Designing a minibinder for an Activator of Hsp90 ATPase homologue 1/2-like C-terminal domain-containing protein

The target is an Activator of Hsp90 ATPase homologue 1/2-like C-terminal domain-containing protein from Bacteroidota.

Target sequence: MKAQVVIQIVYPQPVEQVWKAITDKEAMKIWYFDIPDFQAETGRSFDFYEPGGKNEYHHFALVQQVIPYKKLKHSWANPSHSKGISVLTWELEQLDAGTQVTLTHEGLENLADGGDAFLPENYEKGWNEILHKSLKSYLNNI

Starting binder: REERVEEEFLRFVEELAEFFGFDEFLRVFFEHVLERFRDGKDTPEEVYFLVEEFLYVVEWLLREELRER

The predicted pose of the binder on its target:
């Protein structure tokens, strides 16, 4: 059974500012995760640990596509808990009212072997909190 | 995992060269790994993890791409 999360939100900031927030590792350290080896470059990989105890959730990702100011697509995996691979896509569109961000996390059925923490509804809850609180707050305070 | 890496690596090189410009992905990845190693940030075990996970993810994504065709 295929599973995905799609979240769309409009931020009042211009697309250049939103793009920098989601691709600058120093910005991400404030609103997202500490990913010291992140670079928005096709073929680049990165890994990091999500809080919940050091080393509890180890993430690995491979950047699949970058279209500056429009699209960042990378894999999403938790090899310490799951053998499956999912894909996370950030899409930005400049509107009159600001920047529309569409976050799509697909292939979530592939992470089911990792247990309840990886259920689609838990990802949806987490991504909504990140987009509607953490990133929104970050963008409003720069 | 070691056994899978050897077999998958050879087949993987051939398939990715056709589909994604595999040498560019490989170049970018191994340059990144070498950066971390030269900076003294990674143990041998951490380097092994990165190499294994990279190959695993790329093989998975390639299989997904081939299945869609």

Every structure and binding outcome here comes from computation rather than experiment.

1. What does H32N+V57M do to the starting binder? Prediction: affinity is about unchanged, so the start remains the current lead. In binder helix 2, H32 hydrogen-bonds to target D37 and R44, whereas N32 rests against R44 and bonds to S45. In helix 3, V57 touches target F60 and L62, while the longer M57 reaches Q64. The binder shifts, apparently trading one set of contacts for a comparable one.

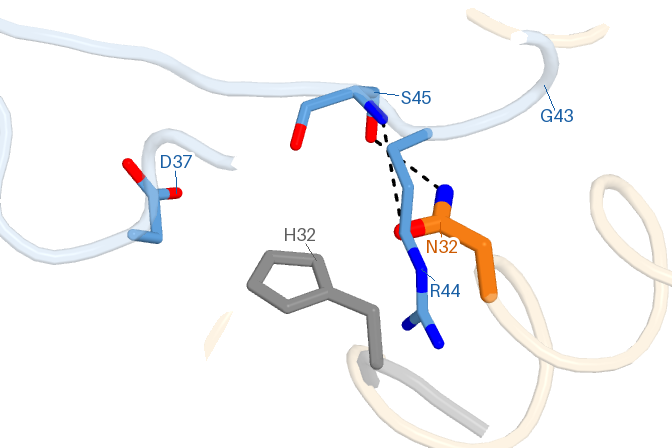
H32N near target D37, G43, R44 and S45, with the old side chain gray, the new one orange and target residues blue. Each close-up shows one of several predicted models, with close polar atoms joined by dashes; the text goes by what most predictions agree on, which may be fewer bonds.

2. How does V28K+F49I+E52R+V57L fare? Prediction: it outperforms the start in silico and becomes the current lead. The binder repositions, and K28 in helix 2 lies against target T42, where valine met E41, G43 and R44. In helix 3, I49 keeps phenylalanine's contact with target P79 but exchanges H58 for F60. Position 52, previously without a steady partner, now hydrogen-bonds through arginine to the target's P79 backbone. L57 gives up target F60 but spans L62, Q64, S75 and I85. Leucine's extra reach may suit this strand surface, though no edit is tested alone.

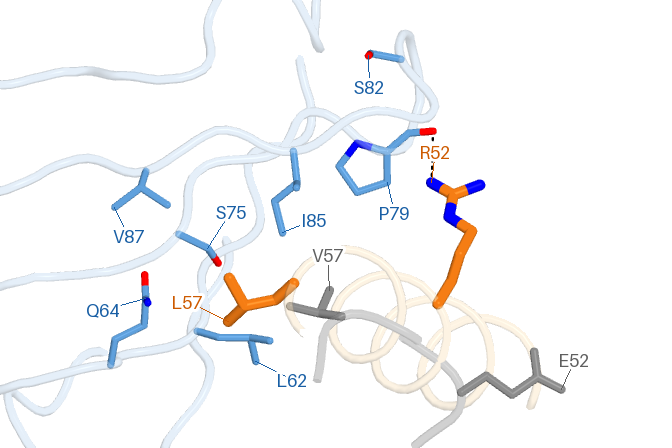
V57L and E52R near target L62, Q64, S75, P79 and I85, with the old binder laid onto the new pose.

3. What follows from E24I+E35I+I49V+L50M? Prediction: affinity is far lower, and the variant cannot be placed reliably on the target. In the current lead, E24 grazes target T42, E35 forms a salt bridge with target R44, and I49 and L50 both lean on target F60. Isoleucine cannot preserve that salt bridge, and the helix 3 edits reshape a hydrophobic contact. Either could matter.

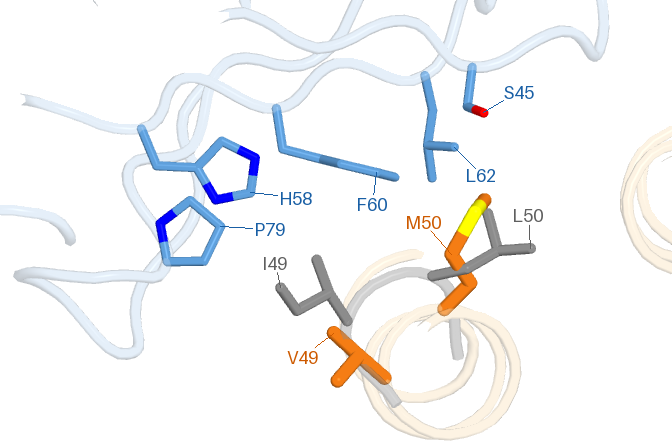
I49V and L50M near target F60, L62 and P79, with the variant laid onto the earlier design's pose.

4. And E24K+I49M+L50N? Prediction: this set is expected to weaken binding greatly, with no dependable binding position. K24 reverses a charge beside target T42, M49 replaces a branched side chain with a flexible one, and N50 puts a polar amide where leucine met target F60. Binder E35 is untouched this time, so a variant can fare this badly without losing that glutamate.

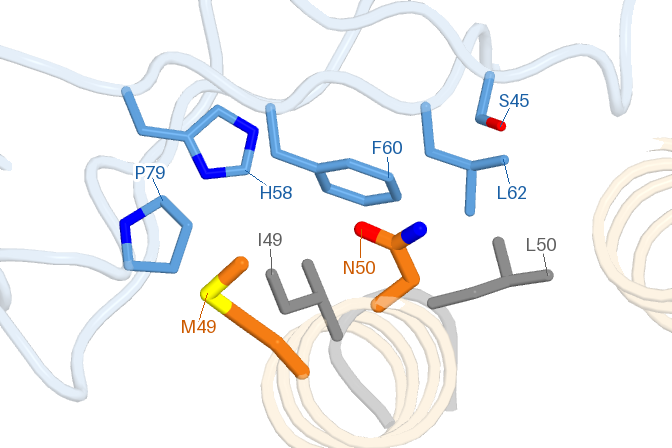
I49M and L50N near target H58, F60, L62 and P79.

5. What happens with P44V+E46K, early in binder helix 3? Prediction: it underperforms the current lead in silico. Neither position holds a steady target contact before or after. Elsewhere, binder E64 gains a salt bridge with target K2, but I49 leaves target F60, and R52 and Y56 lose their hydrogen bonds to the target backbone. The effect looks indirect, perhaps because replacing proline alters how the helix begins.

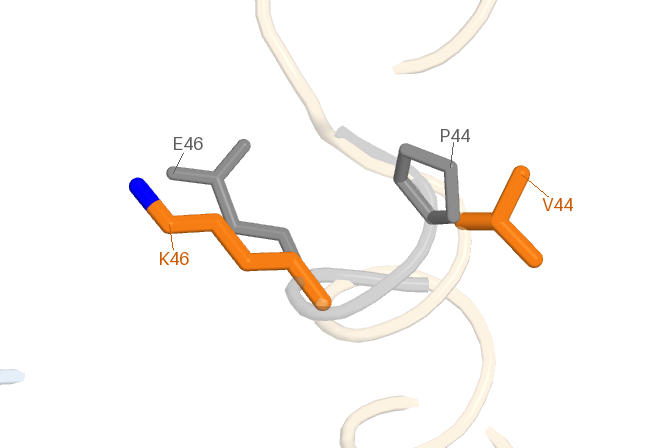
P44V and E46K, with no target residue close enough to be drawn.

6. Where does E24N+W60T take the design? Prediction: far below the current lead in silico, with its placement on the target unresolved. Binder W60, in helix 3, covers target I85, V87, E106 and G107, while E24 only brushes T42. Threonine offers much less surface and tends to disfavor helices. However, this is another poor result involving binder position 24, so the cause stays open.

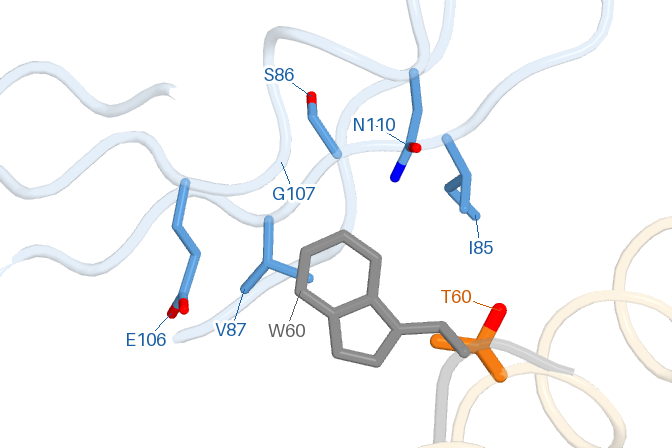
W60T near target I85, V87, E106 and G107, with the variant laid onto the earlier design's pose.

7. What is the effect of K28P+Y56M+L57Y+R67M? Prediction: affinity is much lower, and no trustworthy complex emerges. Proline may disrupt helix 2 where K28 meets target T42. M56 lacks the hydroxyl with which tyrosine can bond to the target's K83 backbone, and Y57 may crowd leucine's site around target L62 and S75. Removing R67's positive charge from near target K2 evidently does not rescue the combination.

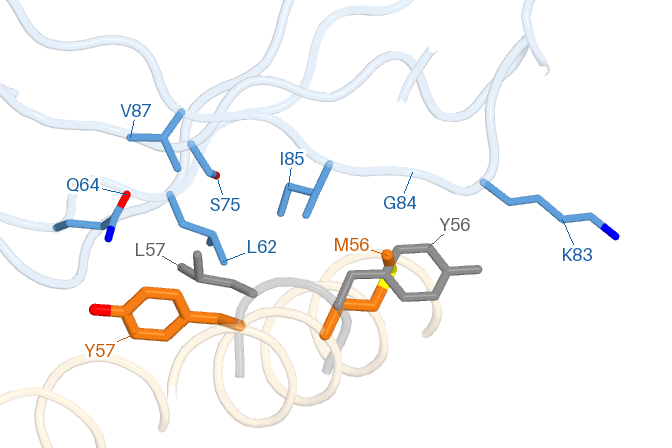
L57Y and Y56M near target L62, Q64, S75, K83 and I85, with the variant laid onto the earlier design's pose.

8. How does E53H+W60Q, both in helix 3, compare? Prediction: the pair strengthens binding and is carried forward in the current lead. E53 touched only target F60, whereas H53 nestles among F60, L62, S75, A77 and I85 and hydrogen-bonds to S75. A ring with polar nitrogens plausibly suits this mostly hydrophobic patch and its serine better than a charged carboxylate. Q60 merely skims the target, so tryptophan's broad contact is dispensable here. Binder R52 also switches its backbone bond from target P79 to K83. The contacts point toward H53, without separating the two edits.

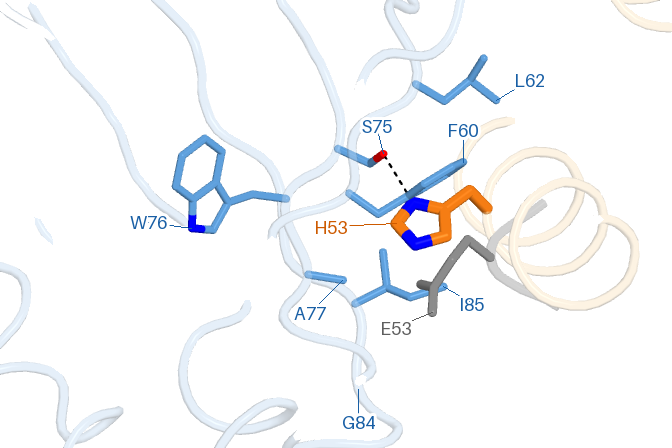
E53H near target F60, L62, S75, A77 and I85.

9. What comes of Q60F+E64K? Prediction: it underperforms by a wide margin in silico. Binder F60 makes fuller contact than glutamine with target V87, E106 and G107. Farther along helix 3, E64 had a salt bridge with target K73, and K64 now sits near that like charge, although it pairs with target E106. Binder Y56 also loses a hydrogen bond to target N110. Repulsion from K73 may outweigh the added contacts.

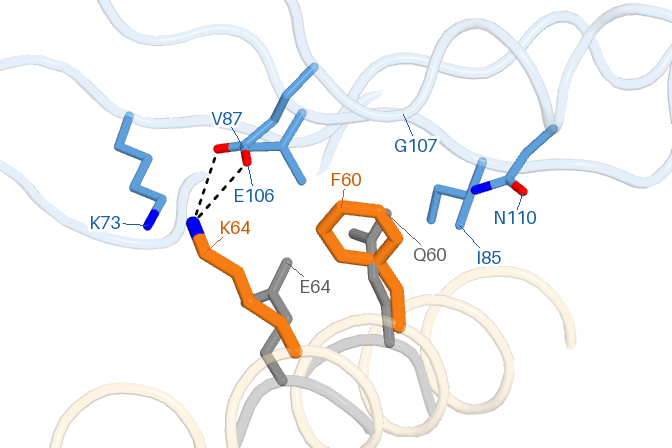
Q60F and E64K near target K73, V87, E106 and G107, with the old binder laid onto the new pose.

10. What does K28V+Q60R bring? Prediction: affinity is lower than the current lead's. Restoring V28 exchanges target T42 for E41 and G43, while binder F25 loses target L62 and Q64. Unlike the lightly engaged glutamine, R60 rests on target V87 and forms a salt bridge with E106, but it also approaches K73. Binder R36 and K41 gain salt bridges too, so extra charge pairs alone do not ensure a better design.

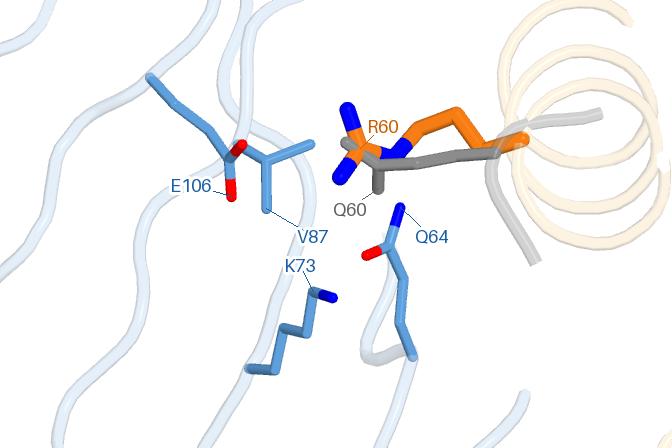
Q60R near target Q64, K73, V87 and E106.

11. How does F29A+V33I+E46K turn out? Prediction: it outperforms the current lead in silico and takes its place. In helix 2, F29 lay against target L62, while A29 scarcely reaches G43, and position 33 has no steady target contact as either residue. K46 forms a salt bridge with target D47 that glutamate could not, and binder H32 settles against target S45. The charge pair may help, and the smaller alanine may let helix 2 sit differently. E46K made no such bridge alongside P44V in trial 5, so its value seems to depend on context.

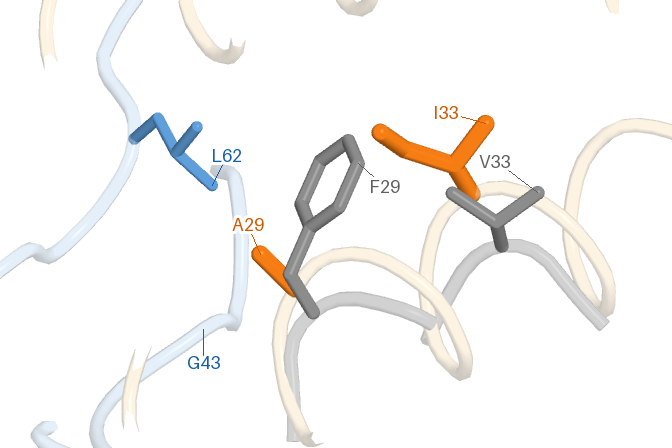
F29A and V33I near target G43 and L62.

12. What about L26E+F54V+L61E? Prediction: affinity holds about level, and the current lead stays. Binder position 26 has no steady target contact either way. V54 rests on target L62, which phenylalanine only grazed, and E61 hydrogen-bonds to target Q64 where leucine simply lay against it. Binder H53 loses some contact with target S75. These positions seem tolerant, though gains and losses could be cancelling.

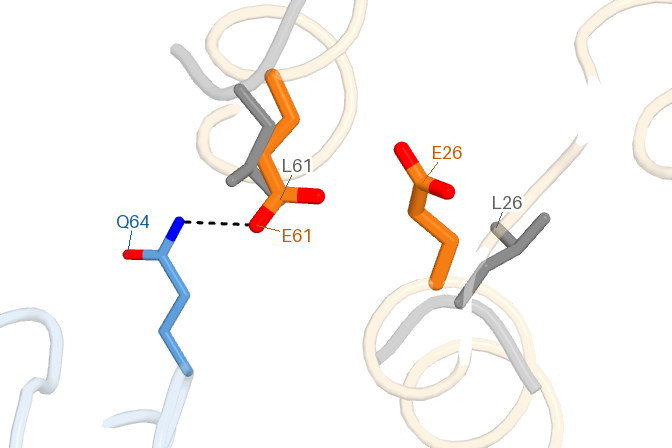
L61E and L26E, with target Q64 drawn.

13. What results from F9Y+H32N+Y56V+L57M? Prediction: binding is expected to weaken sharply. Position 9, in helix 1, remains without a steady target contact, and M57 keeps leucine's partners, target L62, Q64 and S75. N32 bonds to the target's G43 backbone but gives up histidine's bonds to S45. V56 still touches target I85 yet cannot replace tyrosine's bond to N110. Those lost bonds are plausible causes, although H32N was tolerated in trial 1, where it did reach S45.

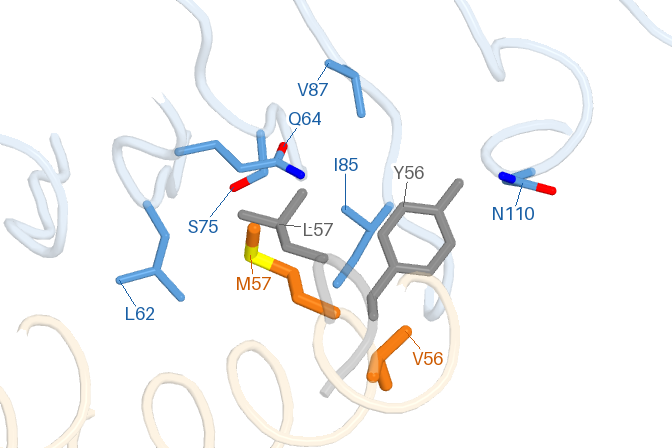
L57M and Y56V near target L62, Q64, S75, I85 and N110.

14. How does the binder respond to F25G+R52I+Y56F+E64Q? Prediction: it falls well behind the current lead in silico. F25, in helix 2, spreads across target T42, G43, L62, V63 and Q64, a surface that glycine leaves almost bare. I52 loses arginine's bond to the target's K83 backbone. F56 touches target I85 and V87 but has no hydroxyl for N110, and binder Q64 drops the salt bridge with target K73. With so much removed together, no single edit can be blamed.

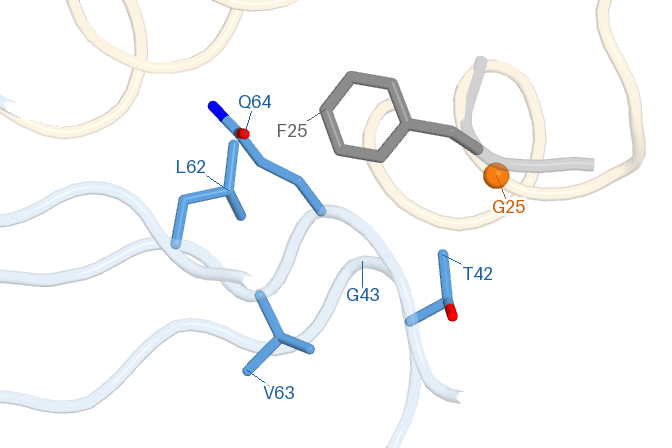
F25G near target T42, G43, L62, V63 and Q64.

15. What does H32W+R36E+K46N+H53W do? Prediction: affinity drops steeply, and the binder shifts. W32 abandons histidine's site at target G43, R44 and S45 for P79 and S80. E36 loses arginine's bond to target S45, and N46 loses the salt bridge with target D47. W53 keeps target F60 and I85 and bonds to the K83 backbone, but leaves L62 and S75. The tryptophans may be too bulky for the histidine sites.

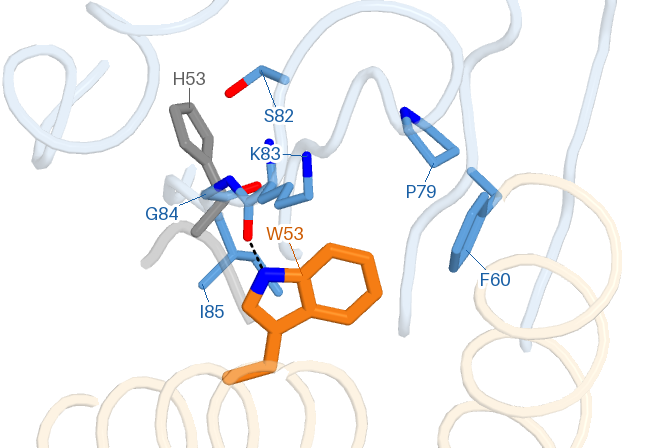
H53W near target F60, P79, K83 and I85, with the old binder laid onto the new pose.

16. What is the outcome of F25A+R36K+I49G? Prediction: it underperforms heavily in silico. A25 retains only faint contact with target T42 and Q64, and G49 barely reaches target F60, where isoleucine covered both F60 and P79. K36 keeps arginine's charge but not its bond to target S45. Binder H32, H53 and Y56 lose contacts as well, suggesting that the larger hydrophobic side chains help seat the whole interface.

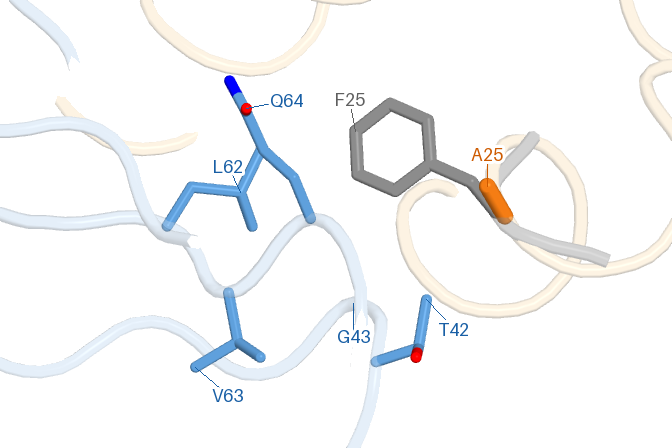
F25A near target T42, G43, L62, V63 and Q64.

The best design overall comes from trial 11 and carries V28K+F29A+V33I+E46K+F49I+E52R+E53H+V57L+W60Q. Its predicted affinity is far higher than the start's, and its interface is modelled with confidence.

Final binder: REERVEEEFLRFVEELAEFFGFDEFLRKAFEHILERFRDGKDTPEKVYILVRHFLYLVEQLLREELRER

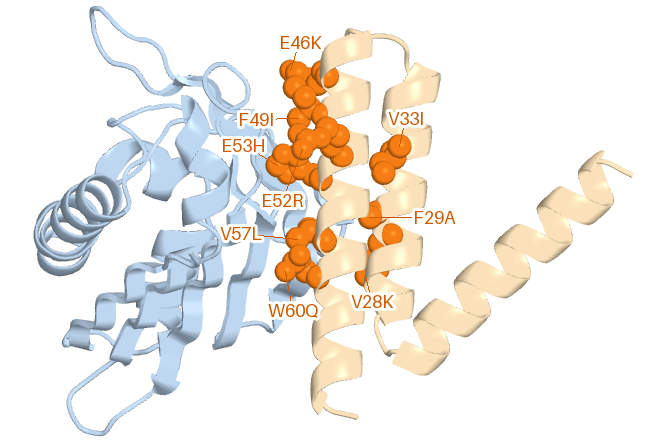
The final complex, with the target pale blue, the binder pale orange and side chains that differ from the start as orange spheres.

The predictions favor a binder that lays helices 2 and 3 over the target's strands around F60 and L62, though individual preferences are inferred from combined edits. Hydrophobic coverage comes from an aromatic ring at binder position 25, reaching from target T42 to Q64, from I49 and L50 on target F60, and from L57 on target L62. Binder position 53 suits histidine, which covers that surface while bonding to target S75.

Around this center, the favored polar pairings are binder H32 and R36 with target S45, binder R52 with the target's K83 backbone, and binder Y56 with target N110. Charges match where binder E35 meets target R44, binder K46 meets target D47, and binder E64 meets target K73. Binder position 60 does well with a modest, neutral glutamine.

The predictions argue against shrinking binder F25 or I49, replacing Y56, putting tryptophan at the histidine sites, introducing proline into helix 2, or bringing positive charge close to target K73. Binder E24 also seems safest left alone, since every variant that changes it fares poorly, for reasons its light contact does not explain.